Side-chain replacements in a minibinder for a YozE SAM-like protein

The binder covers a largely helical surface of a YozE SAM-like domain-containing protein from Vagococcus, where acidic side chains lie among hydrophobic groups and accessible backbone. All structures here are predictions, and effects on binding are computed from them rather than measured.

Target sequence: MRNKSFHQFVQTKRNPKATDALATLAEEICQDSQFPRFSTEYNEISRYLEDSVNYVQSMDHFDVLWQQYEENT

Starting binder, 73 residues: SKLEELLKGFSPPRLKRARQVLIEKGFLSAGEDANAPATPETIAAAEEKHGEEAVEEFIAKTFKKDFRKLLNQ

Predicted complex (target, then binder):
Amino acid sequence: MRNKSFHQFVQTKRNPKATDALATLAEEICQDSQFPRFSTEYNEISRYLEDSVNYVQSMDHFDVLWQQYEENT
Amino acid sequence: SKLEELLKGFSPPRLKRARQVLIEKGFLSAGEDANAPATPETIAAAEEKHGEEAVEEFIAKTFKKDFRKLLNQ
Repeated sequence: MRNKSFHQFVQTKRNPKATDALATLAEEICQDSQFPRFSTEYNEISRYLEDSVNYVQSMDHFDVLWQQYEENT
Repeated sequence: SKLEELLKGFSPPRLKRARQVLIEKGFLSAGEDANAPATPETIAAAEEKHGEEAVEEFIAKTFKKDFRKLLNQ
């Protein structure tokens, strides 16, 4: 049925009024033009966030967003 | 050890990624449990065969944001 990527899922979670760590990470992901936009793979996205970007305060925040993604796919 | 402490903070998919990167590097044999989470026993086996320093350095580089967070505690 649906092949929503992680990046597409995160776009549905944007909340410009929120200032917490999850909302901040979601916004950074949406603004990142180099993000793997079509990926559905944890390992690919995790490696990218570890190696290629500086905006991740904690990989724990990514794992929370990932859990939400898995629950909605 | 620092690796055991690091694993305590890992989510299930991050533990699975840890085993998979150890297999890719050659620190673990591939097998029926390639998709299983890494455990303290997983790390101990790799360290015994390949050296504690070599395994620790590889994991620290692969999960550098998590490792940095642990060191800053």

The target's helices supply the acids Glu50, Asp51, Asp60 and Asp63, along with Tyr42 and Met59 for packing, while Val53, Val56 and Ser58 lie in a loop. Each step makes replacements in the best binder so far, called the reference.

Step 1 makes F63I, K64R and K69Q. Binder Phe63 and Lys64 graze target Glu50, and binder Lys69 forms a salt bridge with target Asp60. Against the reference, the variant loses heavily on predicted affinity. It cannot be placed reliably on the target, so its contacts offer no explanation.

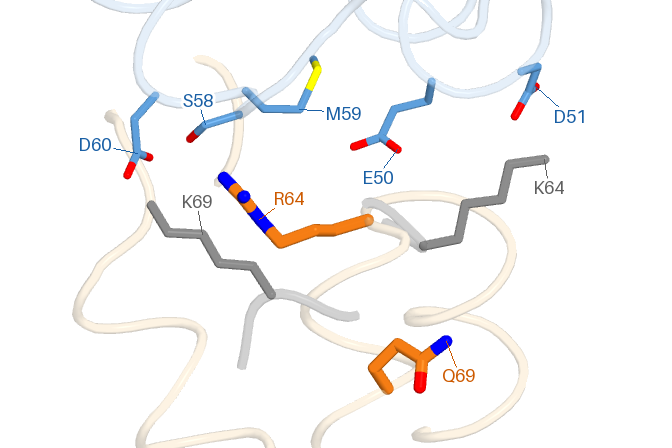
K64R and K69Q, overlaid on the reference pose, with old side chains gray, new ones orange, and target residues including Glu50 and Asp60 blue. Throughout, dashed lines are the polar contacts of just the one model drawn; a bond that most other predictions lack is treated as absent in the text.

Step 2 combines R14N, F63Y and D66S. Binder Arg14 pairs with target Asp63 and hydrogen-bonds to the target's Met59 backbone; binder Phe63 and Asp66 lie near target Glu50. The set likely disfavors complex formation, by a wide predicted margin. No dependable pose emerges, perhaps because asparagine lacks arginine's reach and charge.

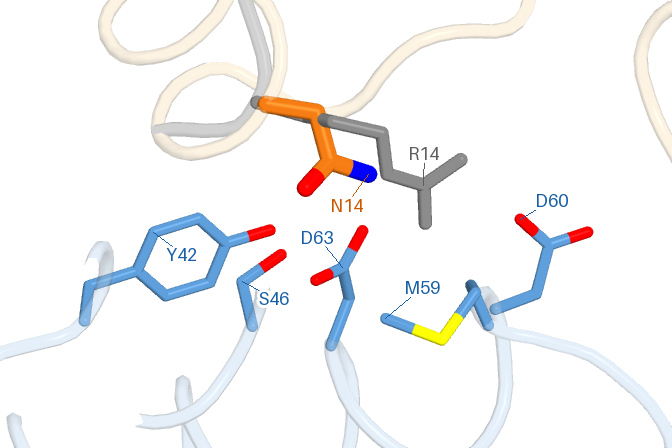
R14N, overlaid on the reference pose, near target Met59 and Asp63.

Step 3 puts tyrosine at the same positions, facing target Asp63, Met59 and Glu50: R14Y, F63Y and D66Y. Placed in the reference, these shift predicted binding very unfavorably. The pose is uncertain; an aromatic ring may be a poor substitute for a cation beside the target's acids.

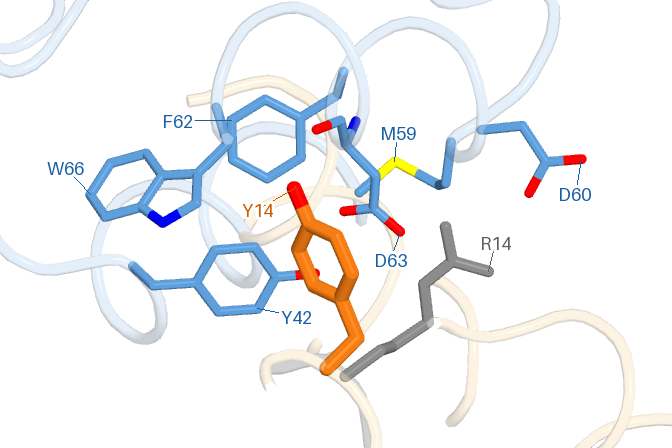
R14Y, overlaid on the reference pose, near target Tyr42, Met59 and Asp63.

Step 4 makes P13A, R17K and K64R. Binder Pro13 rests on target Tyr42, binder Arg17 spans target Tyr42, Asn43, Ser46 and Arg47, and binder Lys64 skims target Glu50 and Asp51. For this variant, the computed strength of binding shrinks sharply. No convincing complex forms, which suggests that conserving charge is not enough.

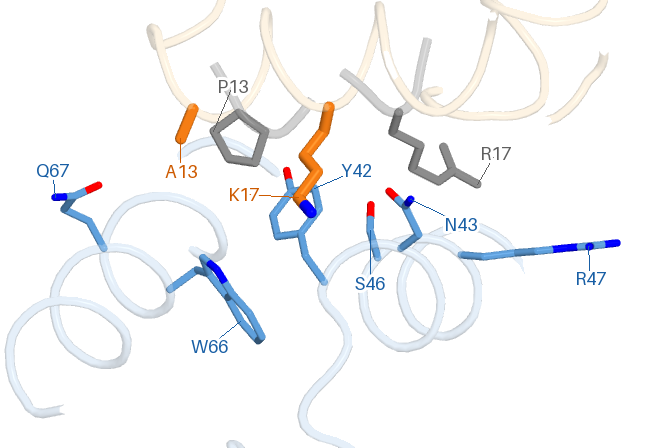
R17K and P13A near target Tyr42, Asn43 and Ser46.

Step 5 tries R17W, K64R and K65I. Beyond the contacts of Arg17 and Lys64, the binder uses Lys65 to hydrogen-bond to the backbone of target Leu49, Glu50 and Val53. Here the prediction is that binding is far down. The placement is unreliable, but isoleucine's side chain cannot donate those bonds, a plausible cost.

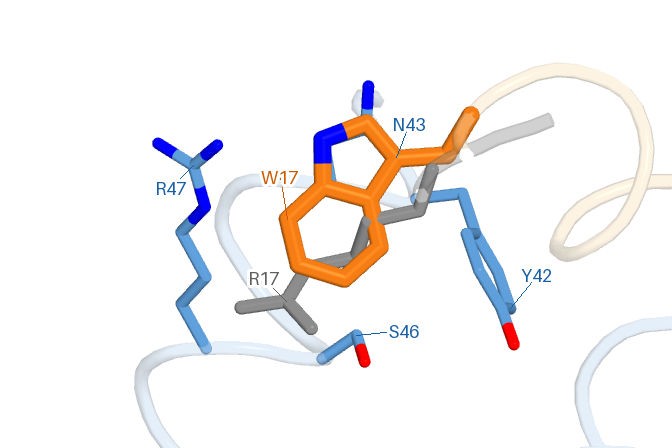
R17W near target Tyr42, Asn43, Ser46 and Arg47.

Step 6 makes P13V, R14K and R17Q in binder helix 2, which covers target Tyr42, Ser46 and Met59. Against the reference, the variant loses greatly on modelled affinity. Binder Val13 still meets target Tyr42, and binder Gln17 hydrogen-bonds to target Asn43 and Ser46. Binder Lys14 keeps the salt bridge but leaves target Met59, while binder Ser11 releases target Asp63. Arginine's broad guanidinium group may serve more partners than lysine's amine can.

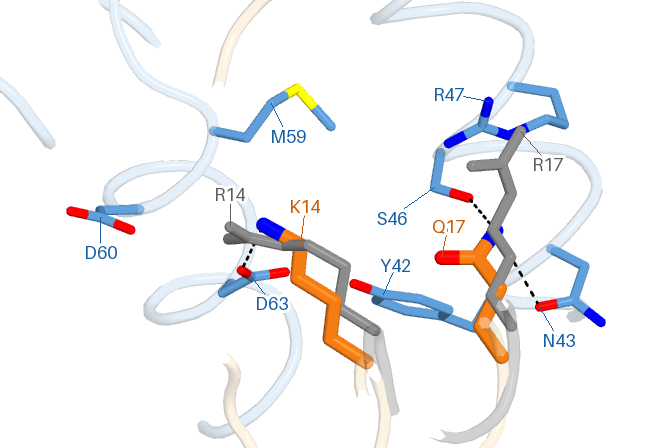
R17Q and R14K near target Asn43, Ser46, Met59 and Asp63.

Step 7 brings S11T, K64I and D66N. Binder Ser11 hydrogen-bonds to target Asp63, and the other two positions border target Glu50. The set is predicted to disfavor complex formation strongly. Without a trustworthy pose, the cause remains open.

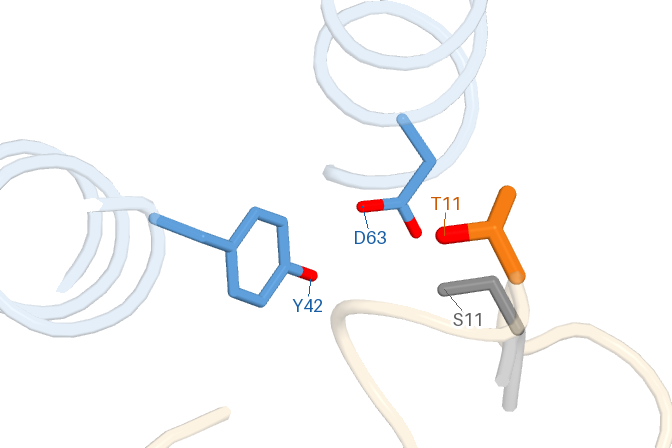
S11T near target Tyr42 and Asp63.

Step 8 makes P13I, F63L and K65E, at positions touching target Tyr42, Glu50 and the backbone around Glu50, respectively. In the reference, they shift expected binding very unfavorably. The pose is unresolved, though a carboxylate would probably repel the carbonyl oxygens that suit lysine.

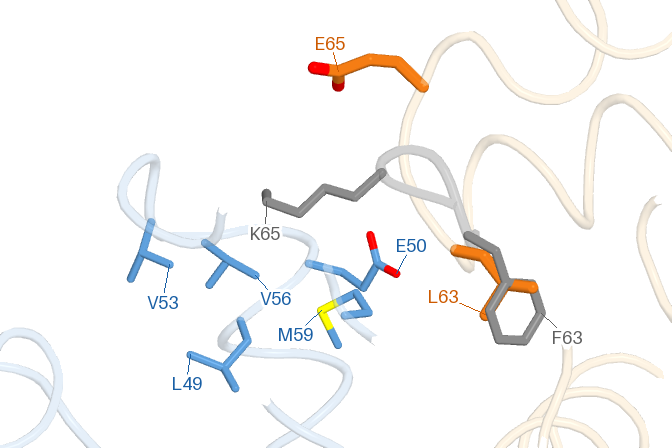
K65E and F63L, overlaid on the reference pose, near target Leu49, Glu50 and Val53.

Step 9 combines Q20S, T62H and D66H. Binder Gln20 hydrogen-bonds to target Asn43, binder Thr62 brushes target Glu50, and binder Asp66 lies against target Met59. The predicted strength of binding shrinks greatly. No firm pose results; serine may be too short, or the histidines too bulky.

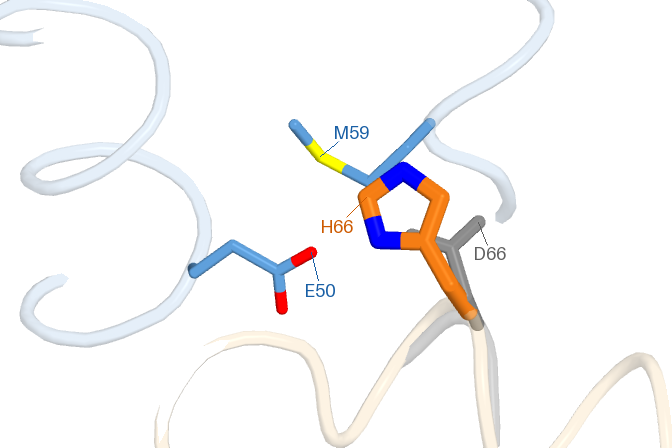
D66H near target Glu50 and Met59.

Step 10 makes R17L, K65H and K69E, replacing basic residues that meet target Ser46, Glu50 and Asp60, among others. The computed verdict is that binding is far down. Binder Leu17 touches only target Asn43 and Arg47. Binder His65 loses the bonds to the target backbone at Glu50 and Val53, and binder Arg14 loses its salt bridge. These losses probably outweigh a new hydrogen bond between binder Glu69 and target Ser58.

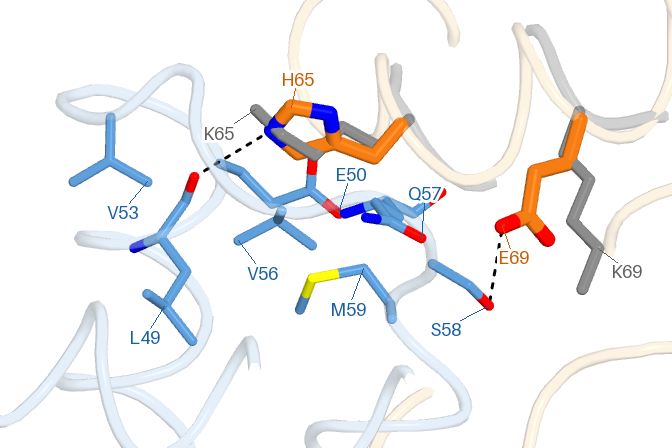
K65H and K69E near target Leu49, Glu50 and Ser58.

Step 11 tries T62E, K64P and D66S. Binder Thr62 and Lys64 hardly reach target Glu50, while binder Asp66 sits near target Glu50 and Asp60. Against the reference, the variant wins decisively on predicted affinity and becomes the new reference. Binder Ser66 hydrogen-bonds to target Glu50 through both backbone and side chain, and binder Pro64 and Phe63 pack against that glutamate. Binder Glu62 stays peripheral, while binder Arg17 gains a bond to target Ser46 and leaves target Tyr42. Relieved repulsion and a proline steadying the start of helix 5 may both contribute, although D66S did not rescue step 2.

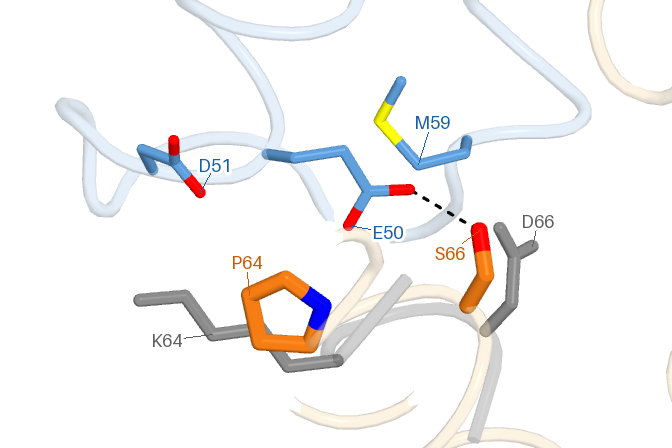
D66S and K64P near target Glu50, Asp51 and Met59.

Step 12 makes A30S, F63D and S66N. Binder Ala30 has no lasting contact, whereas binder Phe63 and Ser66 hold target Glu50. The set likely disfavors complex formation, and the predicted loss is large. The pose is doubtful, but the added acid could repel that glutamate.

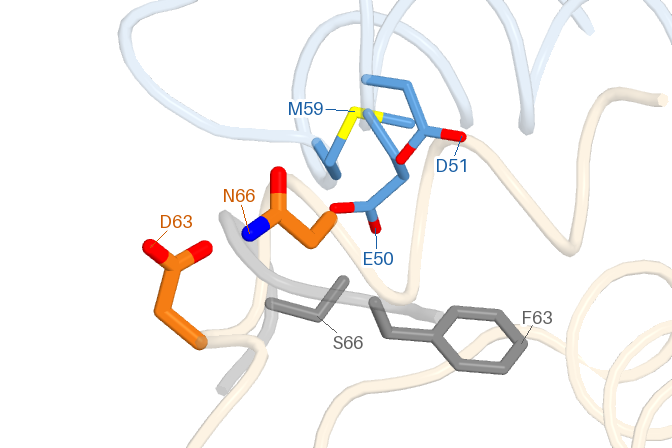
S66N and F63D, overlaid on the reference pose, near target Glu50 and Asp51.

Step 13 brings Q20L, F63L and P64F. Binder Gln20 bonds to target Asn43, and the other two rest against target Glu50. Placed in the reference, the replacements shift modelled binding very unfavorably. No reliable complex is found; a missing hydrogen bond and altered packing are both candidates.

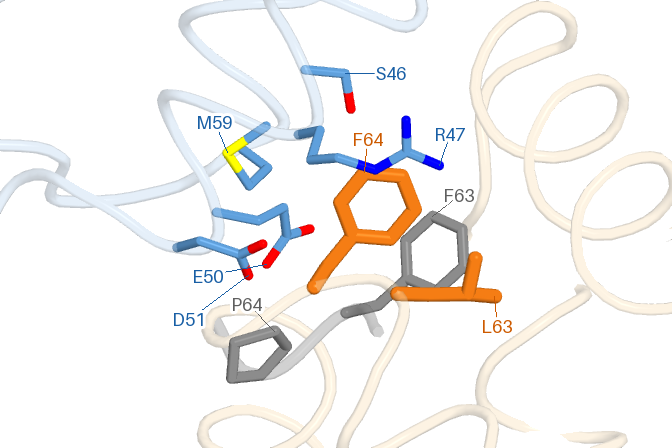
P64F and F63L, overlaid on the reference pose, near target Arg47, Glu50 and Asp51.

Step 14 makes P13I, R14S and K65L. Binder Pro13 touches target Tyr42, binder Arg14 now pairs with target Asp60 and Asp63, and binder Lys65 grips the target backbone. The expected strength of binding shrinks steeply. The binder finds no clear placement, plausibly because both long, charged hydrogen-bond donors are gone.

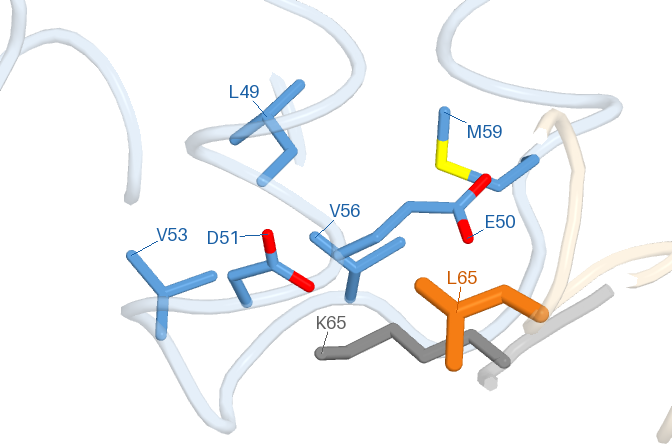
K65L near target Leu49, Glu50 and Val53.

Step 15 combines S29L, P64K and S66A. Binder Ser29 has no steady partner, while binder Pro64 and Ser66 engage target Glu50. Here predicted binding is about flat, so the reference stays. Binder Ala66 loses contact, but the backbone of binder Lys64 bonds to target Glu50, and binder Glu24 pairs with target Arg47. These may compensate, and neither the proline nor the serine hydroxyl appears indispensable.

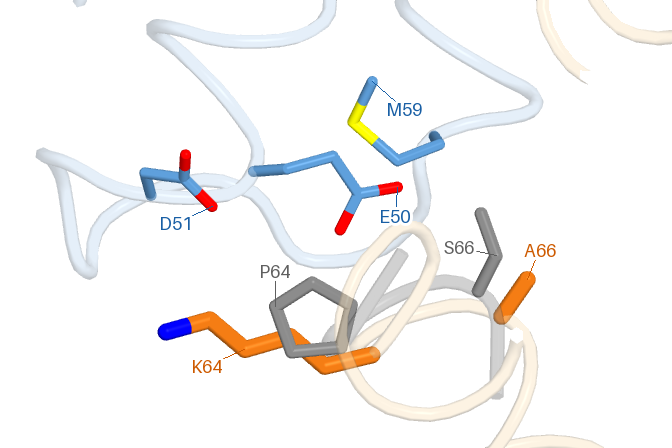
P64K and S66A near target Glu50, Asp51 and Met59.

Step 16 makes L6M, S29K and K69E. Of the old binder residues, only Lys69 has a steady partner, target Asp60. Against the reference, the variant wins on predicted affinity and is carried forward. Binder Glu69 hydrogen-bonds to target Ser58 and the target's Met59 backbone, which may repay the lost salt bridge and the like charge nearby. Binder Met6 and Lys29 make no lasting contact, though indirect contributions cannot be excluded.

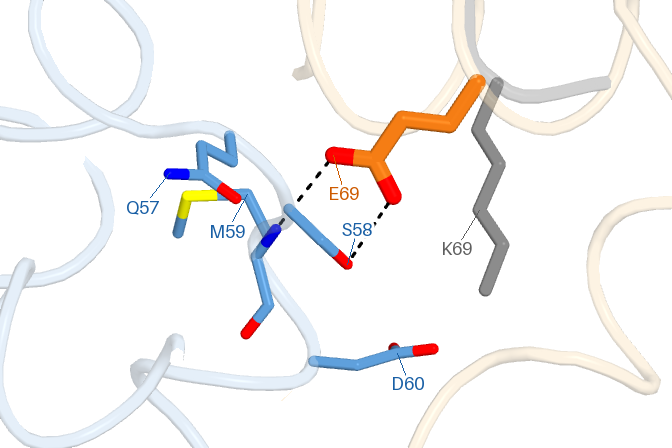
K69E near target Ser58, Met59 and Asp60.

Step 17 tries K25A, I43L and E56R, at binder positions without regular target contact. The set is predicted to disfavor complex formation. The new residues also lack steady partners, so contacts do not explain the loss.

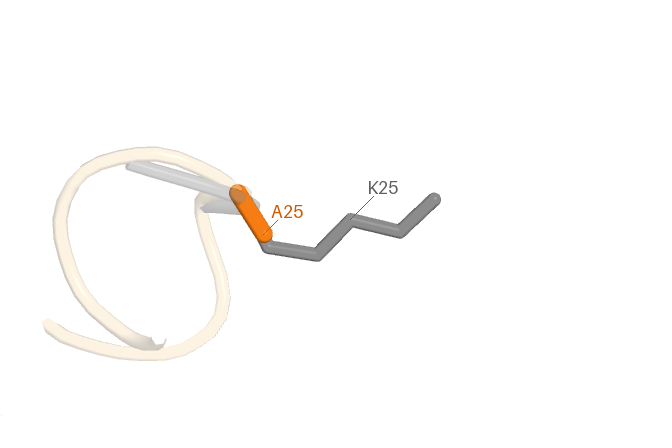
K25A, with no target residue close enough to draw.

The best design comes from step 16 and is predicted to bind far better than the start. It carries T62E, K64P and D66S together with L6M, S29K and K69E.

Final binder: SKLEEMLKGFSPPRLKRARQVLIEKGFLKAGEDANAPATPETIAAAEEKHGEEAVEEFIAKEFPKSFRELLNQ

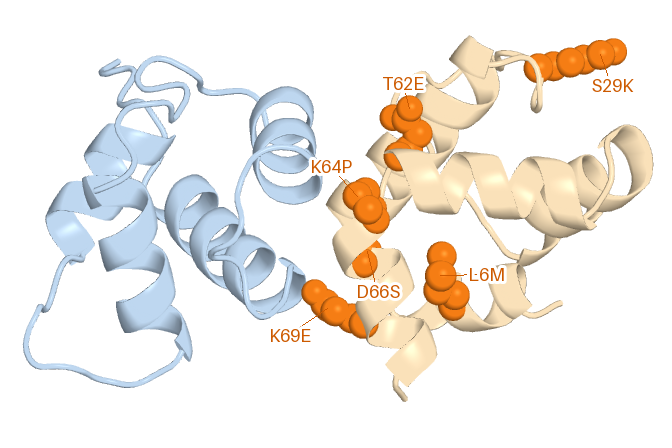
The final complex, with the target pale blue, the binder pale orange, and side chains changed from the start as orange spheres.

For this target, the predictions favor two long, basic side chains on the binder: Arg14 for target Asp60, Asp63 and Met59, and Lys65 for the target backbone at Leu49, Glu50 and Val53. They also favor keeping binder Ser11, Pro13, Arg17 and Gln20 against target Asp63, Tyr42, Ser46 and Asn43, respectively. Because replacements always come in groups, these individual roles are inferences.

Around target Glu50, the favored binder has phenylalanine at 63, proline or lysine at 64, and a small neutral residue, serine or alanine, at 66. Glutamate at binder position 69 appears to suit target Ser58 and the adjacent backbone, provided the other anchors remain. The predictions argue against shortening or neutralizing binder Arg14, Arg17 and Lys65, against acids at binder positions 63, 65 and 66, and against bulky rings at 66.